# Tuning a minibinder against an SMI1/KNR4 family protein

The binder covers a surface where a helical region bearing tyrosines and acidic residues meets loops rich in glycine and methionine. The target is an SMI1/KNR4 family protein from Pseudomonadota, and the 84-residue minibinder faces it mainly with its strands.

Target sequence: MIERDELMKRFQINNPARSSEVDDVSSKIFIPNDYLSFLRVSNGLSSLGRISLLEVEDLFERNVDYEVGEYLPGYLMIGDDGGGVAILMDKHGLIFENDMGTMMQETMVKSAESLEQLLIDFNGLTVSER

Starting binder: MTLLEKKGGKVKFLPAGSNGSMILARAILPAAELTEEDIEIILKEVEVEVKKFMEKNKKYGSYDLNAVQVGNFVAFYAYIYEKQ

All structures and effects here are model predictions, untested by experiment. Each mutant is compared with its parent, the best design so far, which stays in place unless a replacement is stated. Residues belong to the binder unless marked as the target's.

## p.Leu14Trp

Problem: Judge p.Leu14Trp: does predicted binding drop?

Solution: Yes, sharply. On strand 1, tryptophan rests against target Asp65 and Tyr66 as leucine does, but Lys12 and Arg26 lose their salt bridges to target Glu67. The bulky ring may disturb the neighboring fit.

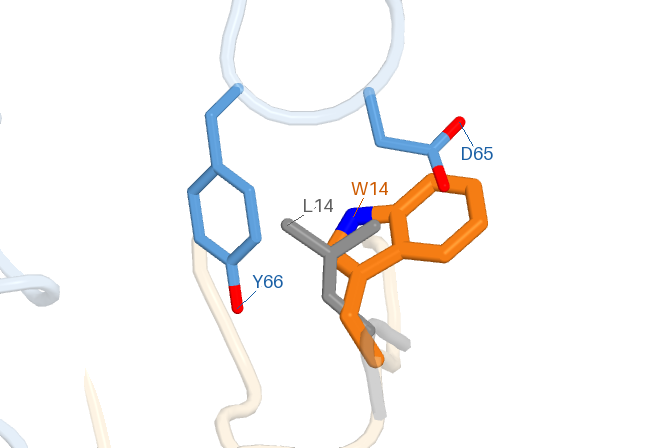
Position 14 in p.Leu14Trp, with the old side chain gray, the new one orange, and target Asp65 and Tyr66 blue. These views use one predicted model apiece and draw its polar contacts as dashes; a bond that most other predictions lack is treated as absent in the text.

## p.Lys12Arg + p.Ser18Ala

Problem: Good or bad for predicted binding: p.Lys12Arg + p.Ser18Ala?

Solution: Neither. Position 12 on strand 1 switches its salt bridge from target Glu67 to Asp65, while loop residue 18 loses its hydrogen bond to target Ser52.

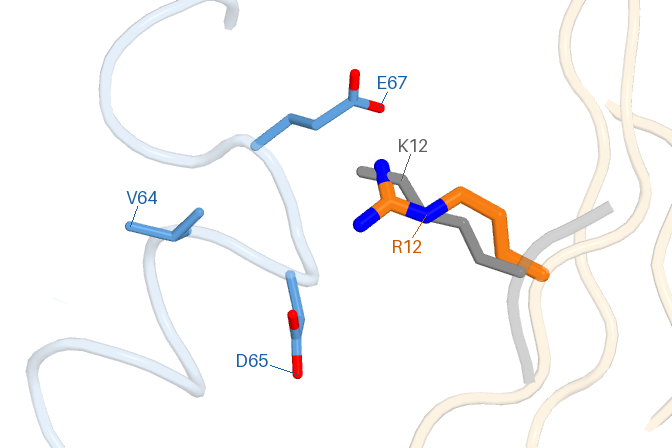
The p.Lys12Arg site beside target Val64, Asp65 and Glu67.

## p.Arg26Asn

Problem: Does p.Arg26Asn improve predicted binding?

Solution: Yes, and it becomes the parent. Arginine on strand 2 pairs with target Glu67 and bonds to the target backbone at Gly101 and Thr102; asparagine only grazes that glycine. Val70 gains contact with target Thr107, but the contacts hardly explain the improvement.

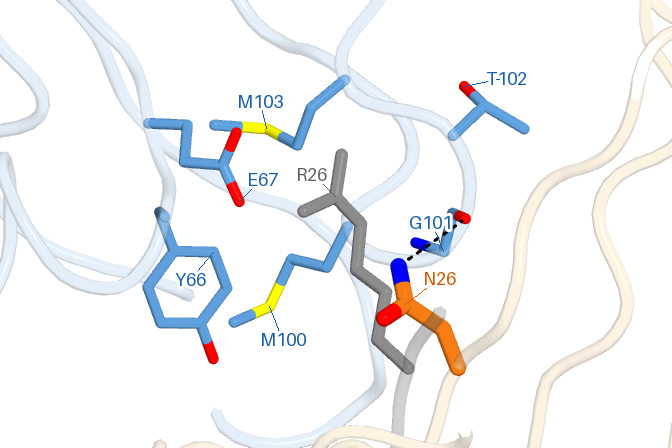
The p.Arg26Asn site near target Glu67, Gly101 and Thr102.

## p.Lys59Arg + p.Asn72Asp

Problem: Classify predicted binding after p.Lys59Arg + p.Asn72Asp as increased, decreased or unchanged.

Solution: Decreased. Neither loop position touches the target consistently, before or after, so the contacts offer no explanation.

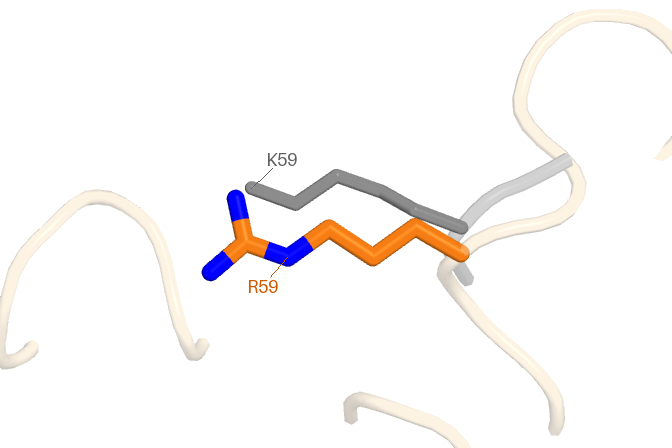
The p.Lys59Arg site, with no target residue near enough to draw.

## p.Leu14Gly

Problem: Does p.Leu14Gly cost any predicted binding?

Solution: Yes, a great deal, and the binder has no reliable placement. Glycine leaves no side chain to meet target Asp65 and Tyr66, and probably loosens the strand.

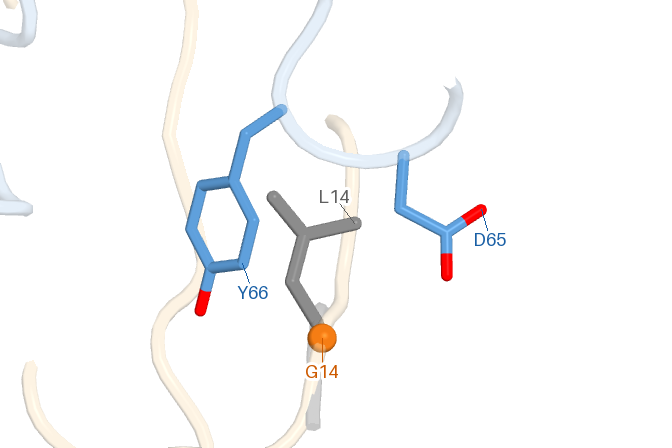
The p.Leu14Gly site beside target Asp65 and Tyr66.

## p.Leu14Ala + p.Leu24Ala

Problem: Indicate whether p.Leu14Ala + p.Leu24Ala raises, lowers or preserves predicted binding.

Solution: It raises it, and both mutations carry forward. Ala14 still meets target Asp65 and Tyr66, adding a backbone hydrogen bond to the latter. On strand 2, Ala24 keeps target Tyr66 but releases target Met100 and Gly101. Smaller side chains may let the strands settle closer, though neither mutation is tested alone.

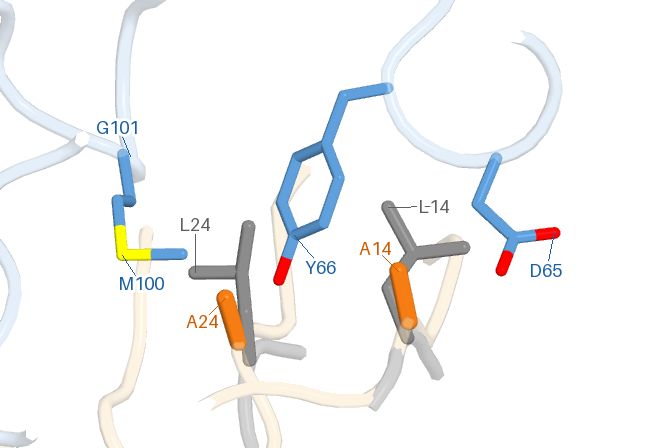
Mutations p.Leu14Ala + p.Leu24Ala with target Asp65, Tyr66, Met100 and Gly101.

## p.Ala16Ile + p.Tyr79Gln

Problem: Judge p.Ala16Ile + p.Tyr79Gln: does modelled binding drop?

Solution: Yes, steeply, leaving the binding mode uncertain. In the parent, loop residue Ala16 touches target Met100, while Tyr79 on strand 5 packs against and hydrogen-bonds to target Gly84, Met100 and Gly101. Losing the ring or crowding the loop could be responsible.

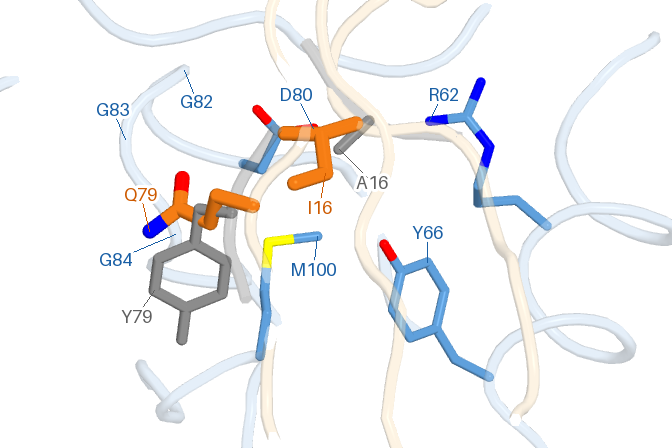
Mutations p.Ala16Ile + p.Tyr79Gln near target Asp80, Gly84 and Met100.

## p.Ala16Pro

Problem: Good or bad for predicted binding: p.Ala16Pro?

Solution: Very bad, with no dependable complex emerging. Proline directly after Pro15 may force the loop out of the shape that reaches target Met100.

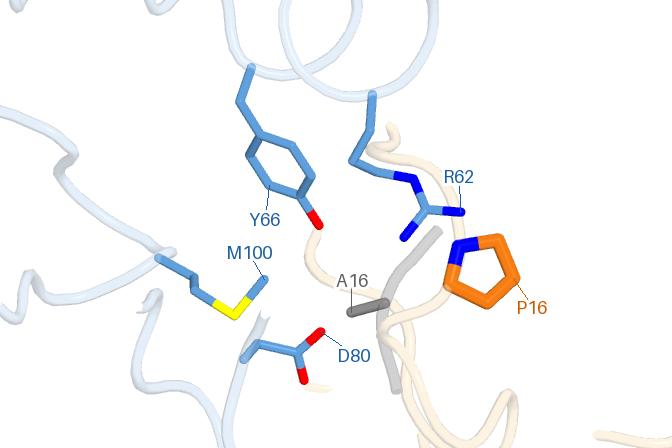
The p.Ala16Pro mutant laid onto the parent's pose, with target Arg62, Tyr66, Asp80 and Met100.

## p.Ala16Gln + p.Ser18Thr

Problem: Does p.Ala16Gln + p.Ser18Thr improve computed binding?

Solution: No, it is a large regression, and the pose is unresolved. The parent's Ser18 only brushes target Ser46 and Ser52. Polar glutamine may suit target Met100 less well than alanine does, but the mutations' effects cannot be separated.

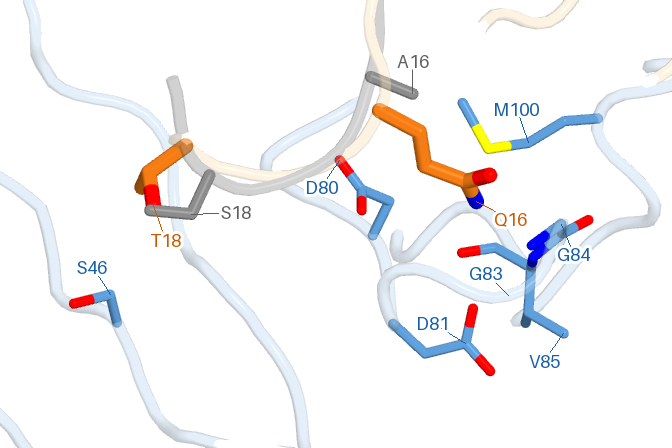
Mutations p.Ala16Gln + p.Ser18Thr near target Ser46, Asp80 and Met100.

## p.Ala16Val + p.Asn26Arg

Problem: Classify predicted binding after p.Ala16Val + p.Asn26Arg as increased, decreased or unchanged.

Solution: Increased, making this the parent. Val16 keeps target Met100 and adds target Gly82. Whereas Asn26 reaches only target Gly101, arginine pairs with target Glu67 and hydrogen-bonds to the target backbone at Tyr66, Met100, Gly101 and Thr102. Since removing arginine helps earlier, the gain may reflect valine or arginine's changed surroundings.

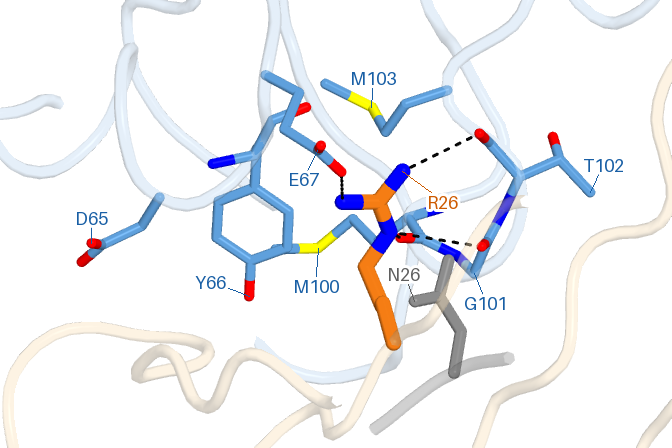
The p.Asn26Arg site among target Tyr66, Glu67 and Met100 through Met103.

## p.Ala14Tyr + p.Ile28Tyr

Problem: Does p.Ala14Tyr + p.Ile28Tyr cost any predicted binding?

Solution: Yes, much is lost. Tyr14 adds a hydrogen bond to target Asp65's backbone, and Tyr28 on strand 2 adds one to target Thr102's. However, Pro15 leaves target Arg62 and Lys12 loses its bond to target Val64, suggesting that the larger rings disturb the fit.

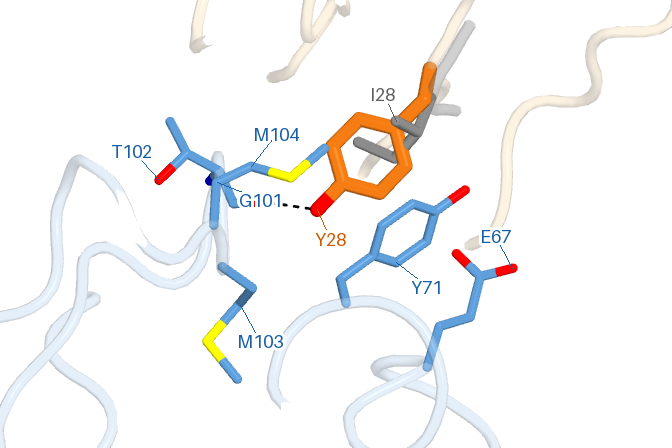
The p.Ile28Tyr site beside target Tyr71, Thr102 and Met104.

## p.Phe73Tyr + p.Ala75Ser

Problem: Indicate whether p.Phe73Tyr + p.Ala75Ser raises, lowers or preserves modelled binding.

Solution: It preserves it. On strand 5, either ring at 73 lies against target Tyr71 and Met104. Position 75 trades packing against target Thr102 for a hydrogen bond to target Gly101's backbone. Arg26 loses its own bond there, perhaps cancelling any benefit.

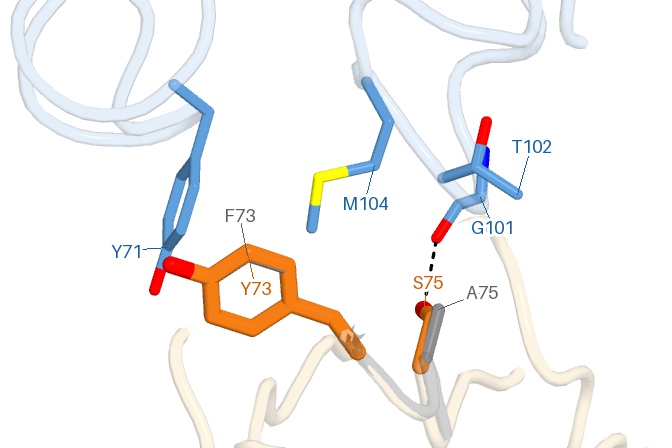
Mutations p.Phe73Tyr + p.Ala75Ser with target Tyr71, Gly101, Thr102 and Met104.

## p.Ala14Val + p.Tyr79Ile

Problem: Judge p.Ala14Val + p.Tyr79Ile: does predicted binding drop?

Solution: Yes, greatly, and the binder cannot be placed with confidence. Isoleucine lacks the hydroxyl for Tyr79's bonds to target Asp99 and Gly101, while branched valine may crowd target Asp65 and Tyr66. Either could contribute.

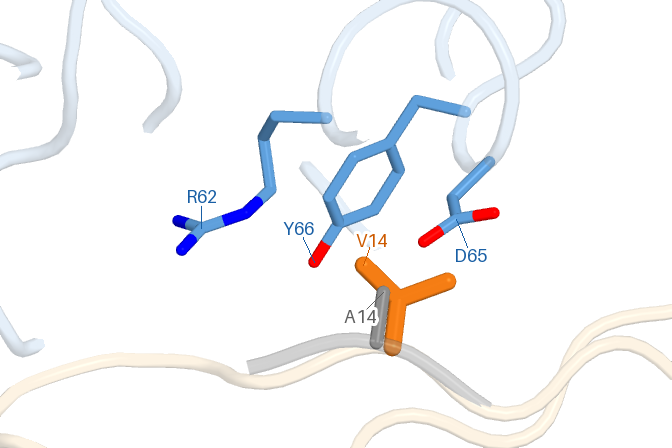
The p.Ala14Val site near target Arg62, Asp65 and Tyr66.

## p.Phe73Tyr

Problem: Good or bad for predicted binding: p.Phe73Tyr alone?

Solution: Neither. Both rings cover target Tyr71 and Met104, and the added hydroxyl finds no steady partner on the target.

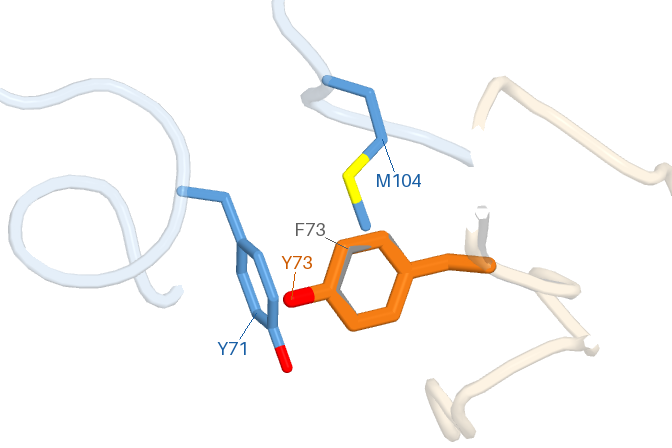
The p.Phe73Tyr site beside target Tyr71 and Met104.

## p.Ala24Ser + p.Tyr77Asp

Problem: Does p.Ala24Ser + p.Tyr77Asp improve predicted binding?

Solution: No, it is a major regression, and the binder shifts. Position 24 loses target Tyr66, position 77 on strand 5 loses target Gly101, and Arg26 gives up bonds to target Met100 and Gly101. These sites probably favor nonpolar packing over small polar groups.

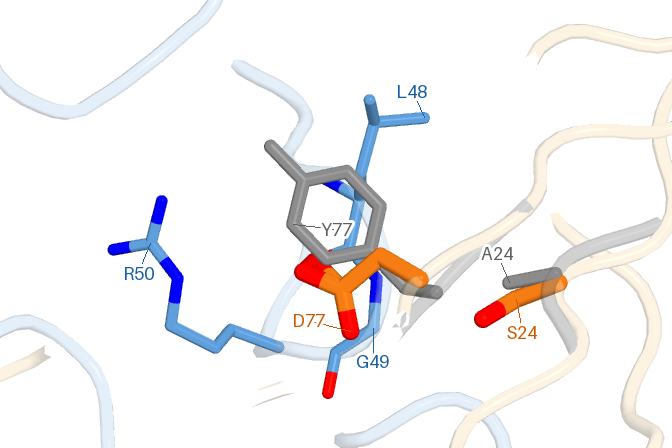
Mutations p.Ala24Ser + p.Tyr77Asp, with the parent laid onto the new pose near target Leu48, Gly49 and Arg50.

## p.Met22Glu + p.Asn66Asp

Problem: Classify computed binding after p.Met22Glu + p.Asn66Asp as increased, decreased or unchanged.

Solution: Greatly decreased. Met22 on strand 2 lies against target Gly83, whereas glutamate merely skims target Gly82. Binder position 66, on strand 4, makes no lasting contact either way. Added negative charge may be unwelcome near this acidic surface.

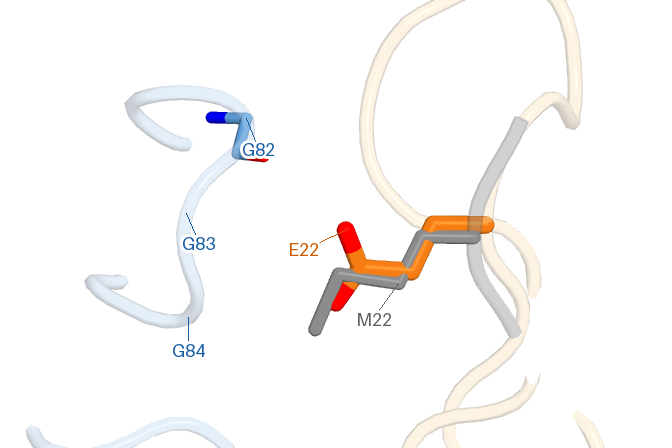
The p.Met22Glu site beside target Gly82, Gly83 and Gly84.

## p.Val16Glu + p.Arg26His

Problem: Does p.Val16Glu + p.Arg26His cost any predicted binding?

Solution: Yes, the loss is large, and no trustworthy pose remains. Glutamate puts charge where valine meets target Gly82 and Met100. Histidine, shorter and mostly neutral, probably cannot reproduce arginine's salt bridge and backbone bonds.

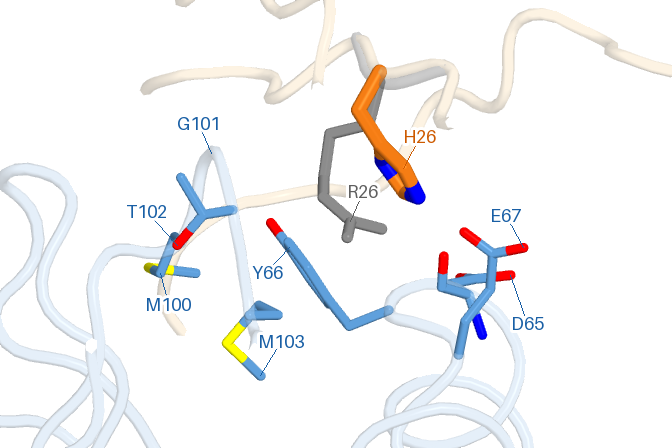
The p.Arg26His site, with the mutant laid onto the parent's pose near target Tyr66, Glu67 and Gly101.

## p.Met22Ala + p.Tyr77Pro

Problem: Indicate whether p.Met22Ala + p.Tyr77Pro raises, lowers or preserves predicted binding.

Solution: It lowers it. Ala22 falls short of target Gly83. Pro77 still touches target Gly101 but may distort its strand, and Arg26 loses hydrogen bonds to target Met100 and Gly101.

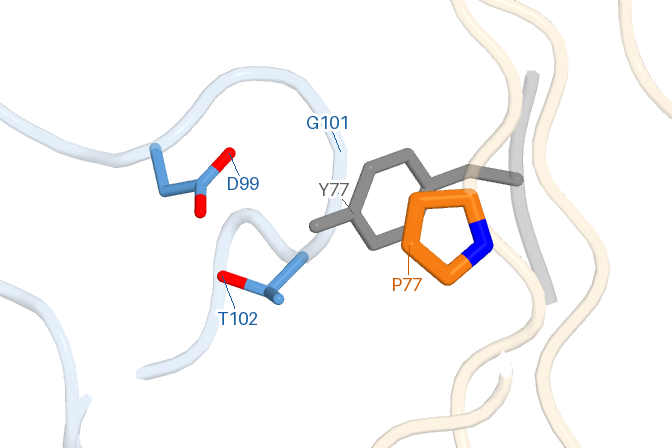
The p.Tyr77Pro site near target Asp99, Gly101 and Thr102.

## p.Lys12Glu + p.Ala14Tyr

Problem: Judge p.Lys12Glu + p.Ala14Tyr: does modelled binding drop?

Solution: Yes, severely. Glu12 loses lysine's contacts with target Val64 and Glu67, plausibly through charge repulsion. Tyr14 bonds to target Asp65's backbone, but Pro15 and Ala24 lose their hold on target Tyr66, again suggesting crowding.

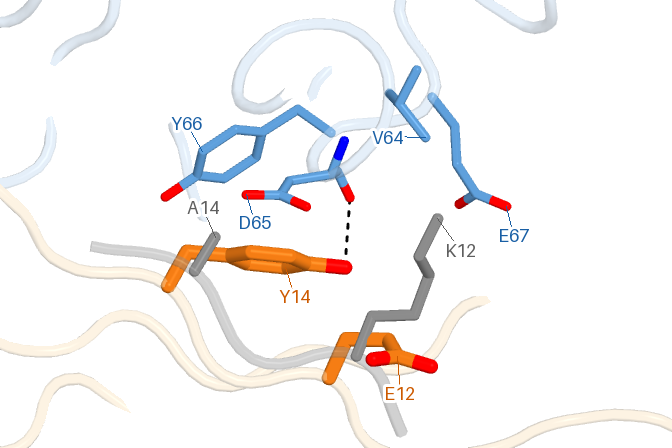
Mutations p.Lys12Glu + p.Ala14Tyr beside target Val64 through Glu67.

## What this target wants from a binder

The best design is p.Leu14Ala + p.Ala16Val + p.Leu24Ala, with Arg26 restored. It is predicted to bind far better than the start, through a confidently modelled interface.

Final binder: MTLLEKKGGKVKFAPVGSNGSMIAARAILPAAELTEEDIEIILKEVEVEVKKFMEKNKKYGSYDLNAVQVGNFVAFYAYIYEKQ

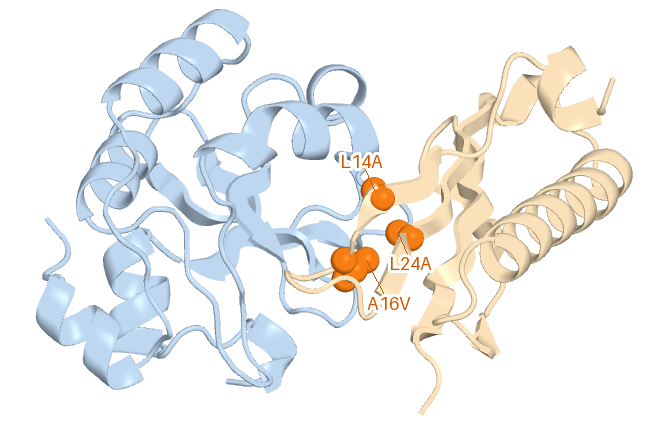
The final complex, with the target pale blue, the binder pale orange, and side chains that differ from the start as orange spheres.

Against target Tyr66, the predictions favor alanines at 14 and 24, tested as a pair, alongside Pro15. They favor valine at 16 against target Gly82 and Met100 together with Arg26, which links target Glu67 to the target's Met100 loop. Arginine's value appears to depend on context, since asparagine does better in the starting design.

The best model also keeps positive Lys12 near the target's acidic residues, Met22, Tyr77 and Tyr79 against its glycine-bearing loops, and Ile28 and an aromatic ring at 73 over target Tyr71 and Met104. Apart from position 73, evidence for these comes from paired mutations.

The predictions argue against glycine or large aromatics at 14 and proline at 16. Less directly, they disfavor acidic residues at 12, 16, 22 or 77 and the loss of either Tyr77 or Tyr79.